The target is a pyridoxamine kinase/phosphomethylpyrimidine kinase domain-containing protein from Thermodesulfobacteriota.

Target sequence: MEEGGIVLSIAGFDPTGGAGVLLDTKIFSLFGLKGAGIPTTLTLQNTSEFQGWEAVNPEYLKRALELIFSDLPIKGVKIGMIGTSENAEIIGEFLKRERKKISWVVLDPVLKATLNYDLFSSSNFIKILKTKILPFCRYCYSKYL

Starting binder: MDDLLGLLFLIAMALARGDPDPEFIVFDDDDDDDDDDDDGRRYKISLKDLPPEYQEYIYEVVKFLRSL

In silico complex, binder last:
């Protein structure tokens, strides 16, 4: 644990553990970091099939972020799959409020599944990602931009 | 070092997913007084731009990730 800080994954829930918040928190541990996770989506998949995804309730996401930040000293945030424009806006509003308290925010938006399945709900999502979330990021995986 | 940890995490994940030479956009905070529409300091970075000790560490992490 460096400096008493915790790293938060805001990403999809992949039930196989091969991606998303489950994998992110395992990797945080490999780096010697204490990690937390808040899901944005629940995927319907196993290791060979991807059948879709379902966004978490926006009010749930908003309250979950508020609860975690009121309790834990979150110093790093990794943002992965988001899913909907509404949840992207919730994350953006959260970052607008809390960014100064966070040492780093990184973005790996994961816009496609293995079979080129879009992992977002509308064409406007990319615009919201670029205007509402990207301005708060320190590093972003460039493949999708 | 905290700042670099976020980048190392992204690099490890991209390599583990099979991108052999991933690039990342860096948003420099030196011009923090302006709006984000003209950041003034955007550049790309990859694993090869880091000191060798970080490169070696990332390859060990990726090796472990691929064994999962």
């Amino acid at each position: 644990m460096e400096e008493g800080g915790i790293v938060l994954s805001i990403a999809g829930f992949d039930p196989t553990g091969g991606a998303g918040v489950l994998l992110d928190t395992k990797i945080f541990s490999l780096f010697g970091l204490k990690g937390a996770g808040i899901p944005t989506t629940l995927t319907l998949q196993n290791t060979s099939e991807f059948q879709g995804w379902e966004a978490v309730n926006p009010e749930y996401l908003k309250r979950a972020l508020e609860l975690i930040f009121s309790d834990l000293p979150i110093k790093g945030v990794k943002i992965g799959m988001i899913g909907t424009s509404e949840n992207a806006e919730i994350i953006g509003e959260f970052l607008k409020r809390e960014r100064k308290k966070i040492s780093w925010v990184v973005l790996d938006p994961v816009l496609k599944a293995t079979l080129n399945y879009d992992l977002f709900s509308s064409s406007n999502f990319i615009k919201i990602l670029k205007t509402k979330i990207l301005p708060f990021c320190r590093y972003c995986y460039s493949k999708y931009l | 070092m905290d700042d670099l940890l976020g980048l190392l995490f992204l690099i490890a994940m991209a390599l583990a997913r099979g991108d052999p030479d991933p690039e990342f956009i860096v948003f420099d905070d030196d011009d923090d007084d302006d709006d984000d529409d003209d950041d003034g300091r955007r550049y790309k970075i990859s694993l090869k731009d880091l000191p060798p000790e970080y490169q070696e560490y990332i390859y060990e992490v990726v090796k472990f990730l691929r064994s999962l």

Every structure and outcome here is a computed prediction, and none has been measured.

Q: Trial 1 changes the binder by Asp3→Leu/Leu8→Met/Asp36→Ser. In the first helix, Asp3 forms a salt bridge with target Arg138 and a hydrogen bond with Tyr139, while Leu8 rests on target Phe31. Asp36 is in a loop with no lasting contact. What happens?

A: Predicted binding stays about level, and the parent sequence, the best design so far, is kept. Leu3 lies against target Trp104 and hydrogen-bonds to Tyr139 through backbone, Met8 still covers Phe31, and Ser36 stays free. The new packing may offset the missing salt bridge.

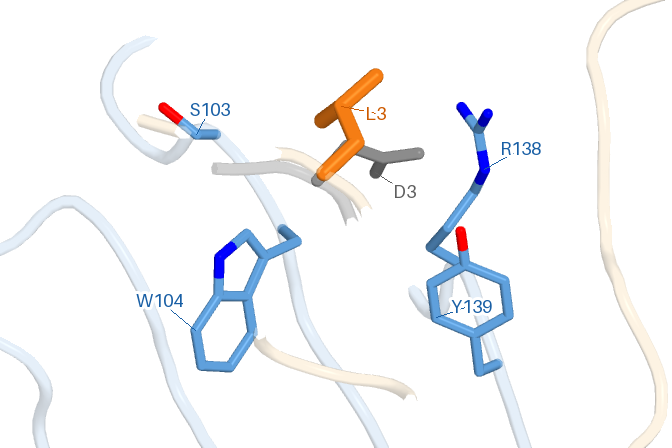
Asp3→Leu beside target Trp104, Arg138 and Tyr139, with the old side chain gray, the new one orange and target residues blue. Here and below, any dashes link polar atoms that lie close in one sampled model; the text follows the consensus of the predictions, so the two can differ.

Q: Trial 2 is Glu23→Met. This loop residue makes backbone hydrogen bonds with target Ser142. Does its side chain matter?

A: The modelled interaction hardly moves, so Glu23 stays. Methionine makes the same bonds, probably because they depend on the main chain.

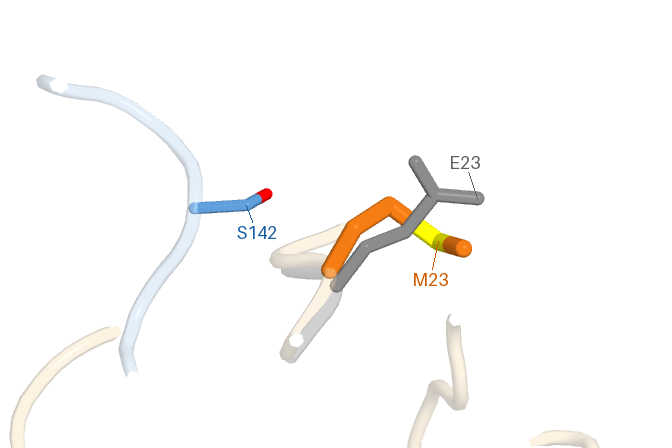
Glu23→Met next to target Ser142.

Q: Trial 3 is Asp3→Pro. How does the binder fare without the aspartate that pairs with target Arg138 and Tyr139?

A: There is no clear predicted change, and proline is not adopted. Pro3 only grazes target Trp104 and Tyr139. The salt bridge seems dispensable, and proline is often tolerated at the start of a helix.

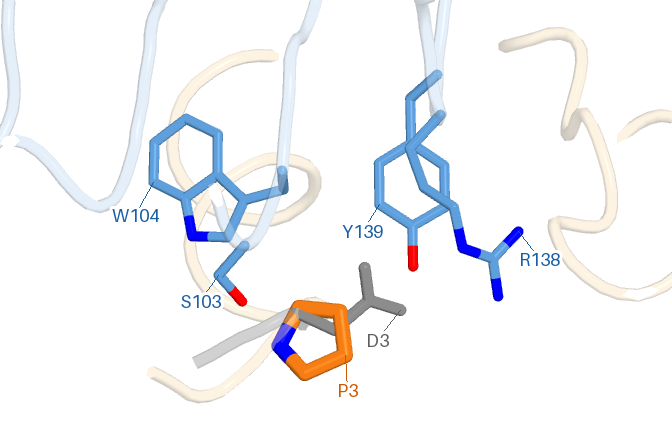
Asp3→Pro near target Trp104, Arg138 and Tyr139.

Q: Trial 4 is Ala14→Gly/Phe24→Tyr/Ile25→Ala. Ala14, in the first helix, touches target Tyr141. On the first strand, Phe24 lies against target Cys140 and Tyr141, while Ile25 pairs backbones with Cys140 and touches Ser142. What follows?

A: The modelled interaction gets weaker, and the changes are dropped. Tyr24 keeps its neighbours, but Gly14 lets go of the target and Ala25 retains only the backbone pairing. Lost packing or a helix loosened by glycine could be responsible, though the changes cannot be separated.

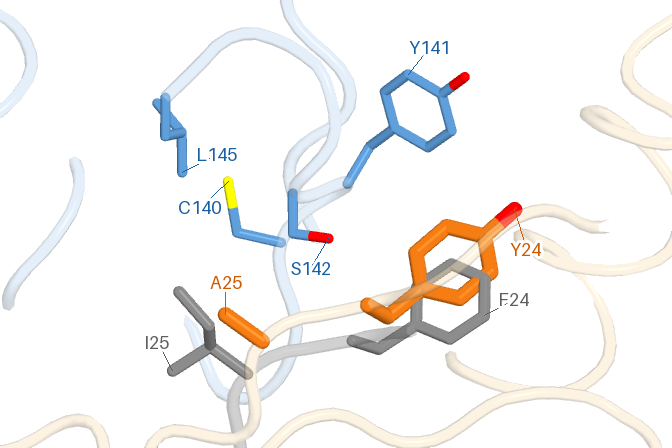
Ile25→Ala and Phe24→Tyr along target Cys140, Tyr141 and Ser142.

Q: Trial 5 is Leu10→Phe. From the first helix, Leu10 nestles against target Val106, Asp108, Tyr139 and Cys140. How does a ring do here?

A: It brings a predicted loss, so leucine remains. Phe10 additionally reaches target Leu107 and Tyr141, but binder Asp3 loses Tyr139 and Met13 loses Leu23. The ring may be bulky enough to shift the helix, so touching more residues need not mean a better fit.

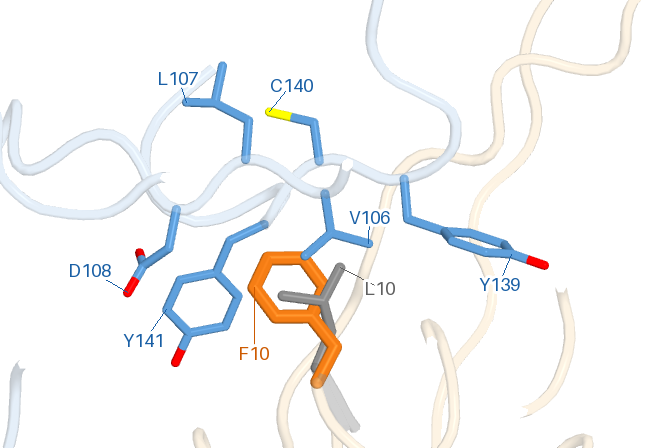
Leu10→Phe among target Val106, Leu107, Asp108, Tyr139, Cys140 and Tyr141.

Q: Trial 6 is Met13→Gly/Phe27→Tyr. Helical Met13 leans on target Leu23 and Ile27. On the strand, Phe27 meets target Leu134, Cys137 and Arg138, and pairs backbones with Arg138. What is the effect?

A: Little changes in the prediction, and the parent sequence stands. Gly13 scarcely reaches the target, while Tyr27 gives up Cys137 but keeps the rest. Methionine's packing is apparently not essential.

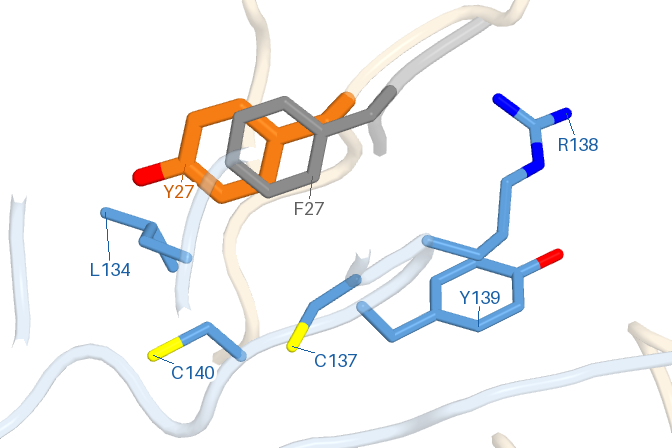
Phe27→Tyr beside target Leu134, Cys137 and Arg138.

Q: Trial 7 is Asp2→Leu/Arg17→Ile/Asp36→Thr. Asp2 has a backbone hydrogen bond to target Trp104, Arg17 in the first helix forms a salt bridge with target Asp108, and Asp36 is free. Which way does this go?

A: Modelled binding is much the same, and nothing is kept. Leu2 and Thr36 have no stable partners, and Ile17 just brushes target Gly18, Ala19, Leu23 and Tyr141. This salt bridge also looks optional, perhaps because water competes for the charges.

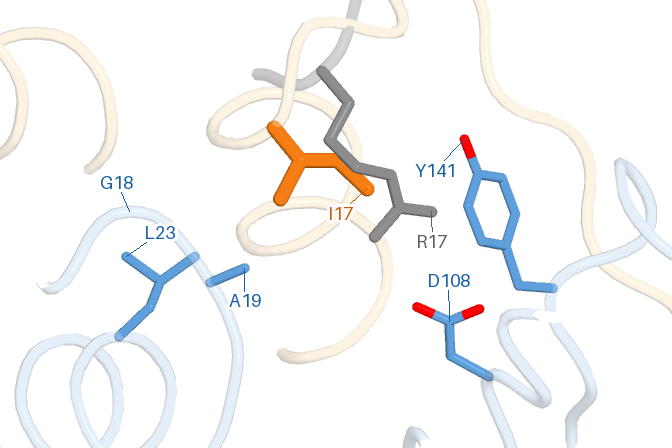
Arg17→Ile near target Ala19, Leu23, Asp108 and Tyr141.

Q: Trial 8 is Met13→Asn/Asp29→Pro. Met13 contacts target Leu23 and Ile27, while Asp29, in the loop after the first strand, holds nothing. What does the pair do?

A: The modelled interaction gets stronger, and this becomes the parent sequence. Asn13 hydrogen-bonds to target Asp24 while still touching Ile27, and Pro29 lightly meets Arg138. An amide may suit this partly polar patch, and proline may stiffen the loop, but neither change is tested alone.

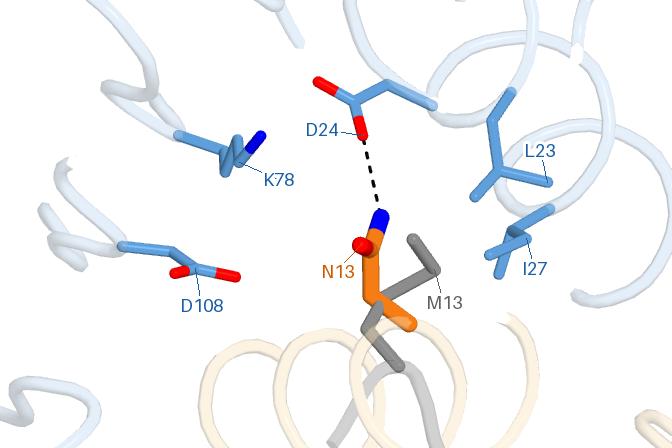
Met13→Asn facing target Leu23, Asp24 and Ile27.

Q: Trial 9 is Glu23→Thr. What does a hydroxyl do where glutamate holds target Ser142 through backbone bonds?

A: The prediction is essentially flat, so the change is set aside. Thr23 keeps those bonds and adds another to Ser142, which may merely replace a bond to water.

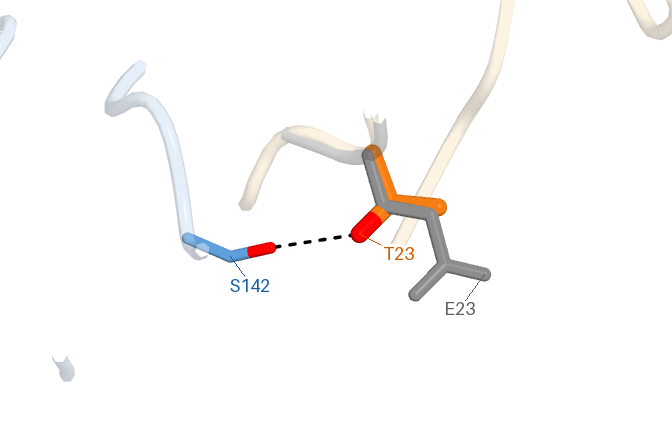
Glu23→Thr next to target Ser142.

Q: Trial 10 is Asn13→Glu/Lys44→Tyr. Asn13 bonds to target Asp24 and touches Ile27, while Lys44, on the second strand, skims target Ser142. How do they fare?

A: Predicted binding holds roughly steady, and neither is retained. Glu13 forms a salt bridge with target Lys78 but sits near the negative Asp24 and Asp108, so attraction and repulsion may cancel. Tyr44 settles against Ser142.

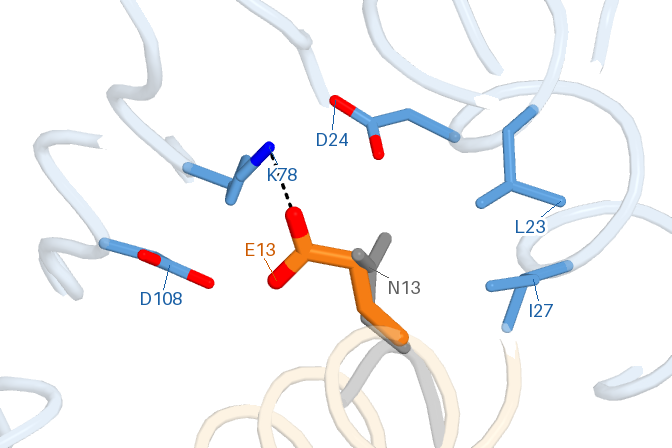
Asn13→Glu among target Asp24, Ile27, Lys78 and Asp108.

Q: Trial 11 is Ile25→Val. Ile25 pairs backbones with target Cys140 and touches Ser142. Does shortening it matter?

A: Hardly, according to the model, and Ile25 stays. Valine preserves both contacts, probably because it shares isoleucine's branched, strand-friendly shape.

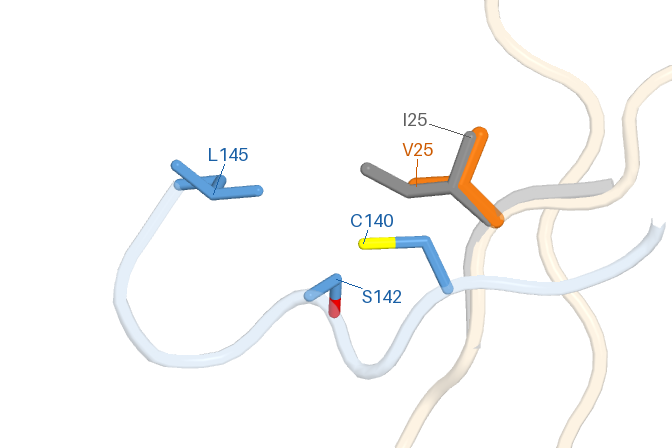
Ile25→Val beside target Cys140 and Ser142.

Q: Trial 12 is Phe24→Ile. What comes of replacing the strand's ring that lies on target Cys140 and Tyr141?

A: The result is a predicted gain, and Ile24 joins the parent sequence. It packs against target Tyr139 and Tyr141, while binder Met1 picks up target Gly5, Val7 and Lys75. A compact, branched side chain likely fits the tyrosines better and supports the strand.

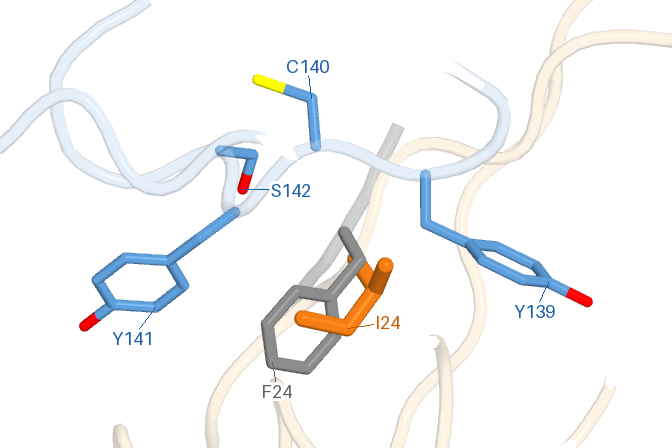
Phe24→Ile against target Tyr139, Cys140 and Tyr141.

Q: Trial 13 is Ala16→Gly/Pro22→Met/Asp33→Glu. Ala16, in the first helix, now touches target Leu23. In the loops, Pro22 rests on target Tyr141 and Asp33 has no regular partner. What results?

A: The modelled interaction gets much weaker, and all three are discarded. Gly16 loses its contact, and binder Arg17 slips off target Ala19 and Leu23. Met22 still meets Tyr141, while Glu33 grazes Pro135. Adding glycine and removing proline could both loosen the fold, but their shares are unknown.

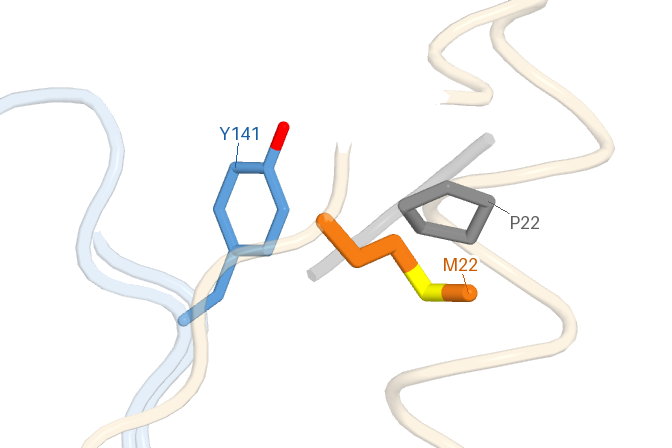
Pro22→Met beside target Tyr141.

Q: Trial 14 is Asp3→Pro/Ile25→Thr/Phe64→Arg. Asp3 engages target Arg138 and Tyr139, Ile25 pairs with Cys140 and packs against it and Ser142, and Phe64 in the second helix covers target Leu30. What is the outcome?

A: A predicted gain makes this the parent sequence. Pro3 has a backbone hydrogen bond to target Tyr139, Thr25 keeps only the strand pairing, and Arg64 still lies on Leu30. Binder Phe9 gains target Phe31, while Glu23 releases Ser142. These contacts do not readily explain the gain, and Pro3 alone made no clear difference in the starting binder.

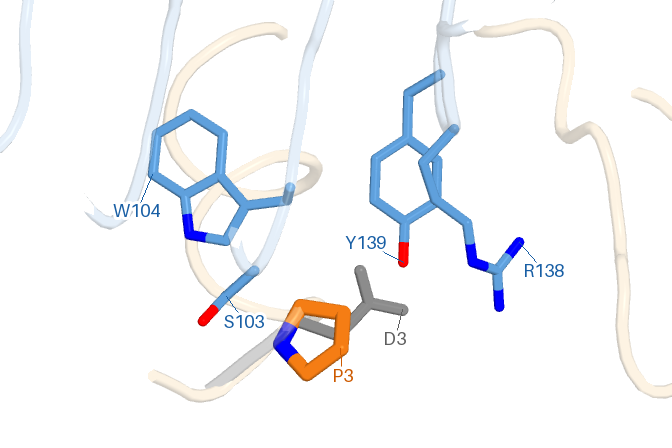
Asp3→Pro near target Trp104, Arg138 and Tyr139.

Q: Trial 15 is Ile58→Val/Tyr59→Leu. Both sit in the second helix without lasting target contact. Is there an effect?

A: None stands out in the prediction, and the parent sequence is unchanged. The new residues also stay off the target, which probably explains it.

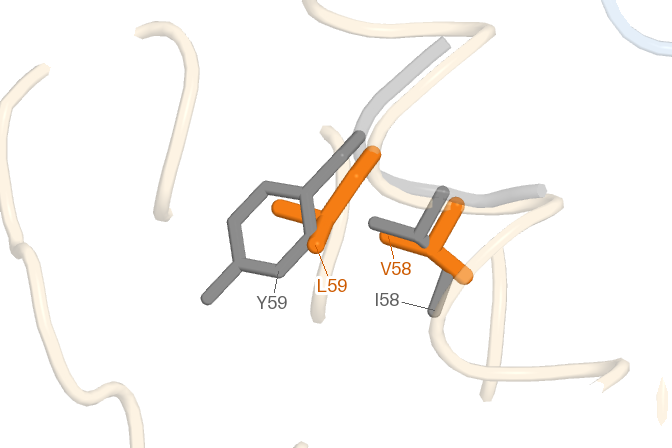
Ile58→Val and Tyr59→Leu, with no target residue close enough to draw.

Q: Trial 16 is Ala14→Ser/Val61→Pro. Ala14 touches target Tyr141, and Val61, within the second helix, sits on target Leu30 and Phe31. How does this turn out?

A: The predicted loss is large, and both are rejected. Ser14 only brushes target Asp108 and Tyr141. Pro61 keeps its neighbours, but binder Phe9 loses Phe31 and Leu65 loses Leu23. Proline cannot donate the backbone hydrogen bond a helix needs, making it a plausible cause, though serine may contribute.

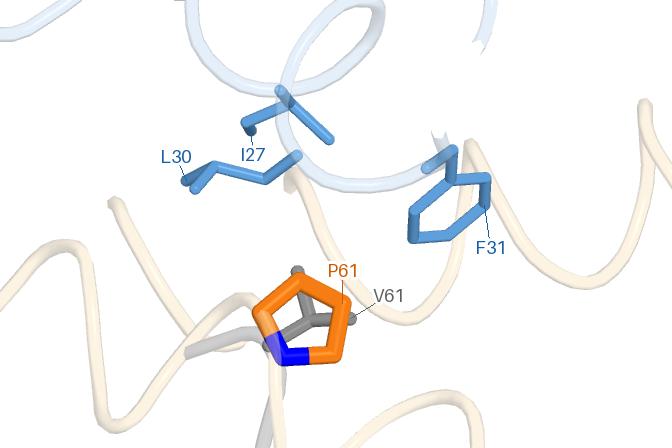
Val61→Pro facing target Ile27, Leu30 and Phe31.

Q: Trial 17 is Phe27→Tyr/Tyr57→Glu. Phe27 pairs with target Arg138 and packs against it, Leu134, Tyr139 and Cys140. Tyr57, in the second helix, meets target Phe31. What changes?

A: Modelled binding is about even, so neither is carried forward. Tyr27 keeps target Leu134 and the Arg138 pairing, and Glu57 still touches Phe31. Those surviving contacts may be enough.

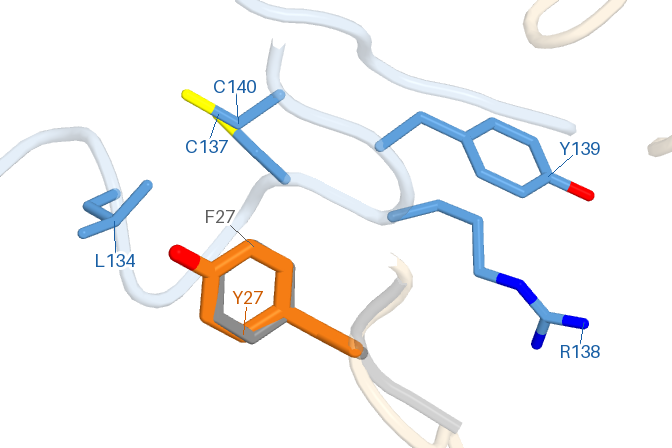
Phe27→Tyr beside target Leu134, Arg138, Tyr139 and Cys140.

Q: Trial 18 is Leu5→Ile. Early in the first helix, Leu5 touches target Leu33 and Trp104. Does the branching matter?

A: No real difference is predicted, and Leu5 stays. Ile5 keeps only target Trp104, suggesting that the Leu33 contact contributes little.

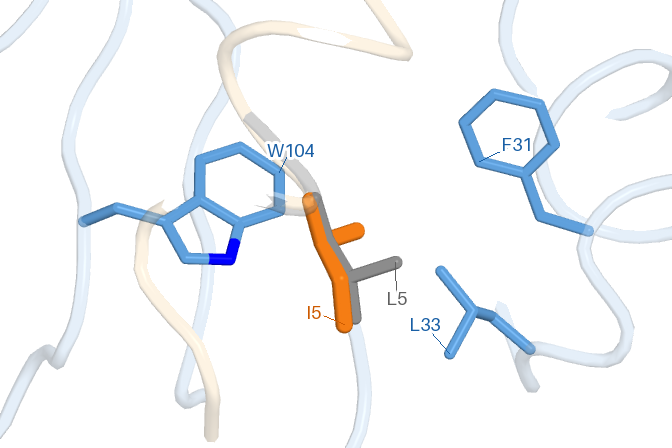
Leu5→Ile near target Phe31, Leu33 and Trp104.

The best design comes from trial 14 and carries Asp3→Pro/Met13→Asn/Phe24→Ile/Ile25→Thr/Asp29→Pro/Phe64→Arg. Its modelled interaction is much stronger than the starting binder's, and its interface is predicted with confidence.

Final binder: MDPLLGLLFLIANALARGDPDPEITVFDPDDDDDDDDDDGRRYKISLKDLPPEYQEYIYEVVKRLRSL

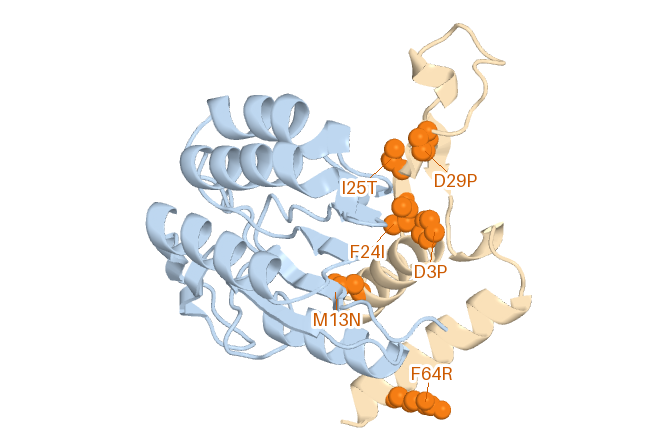
The whole final complex, with the target pale blue, the binder pale orange and side chains that differ from the start as orange spheres.

The predictions favor a binder that pairs a strand with target Arg138 and Cys140, through binder positions 27 and 25, and lays hydrophobic helix faces over target Ile27, Leu30 and Phe31. Binder Leu8, Phe9, Val61 and Leu65 supply much of that cover, though Phe9 and Leu65 are never varied.

Around target Tyr139 and Tyr141, the clearest preferences are for moderate, nonpolar side chains: leucine at binder position 10 and isoleucine at 24, each rather than phenylalanine. Either phenylalanine or tyrosine serves at 27. Asparagine at 13 offers a hydrogen bond to target Asp24, although that position is tolerant and its gain is shared with Pro29. The salt bridges from binder positions 3 and 17 appear optional.

The predictions argue against extra bulk at position 10. Less certainly, since these changes come in groups, they favor keeping Ala14, Ala16 and Pro22, and avoiding proline inside the second helix.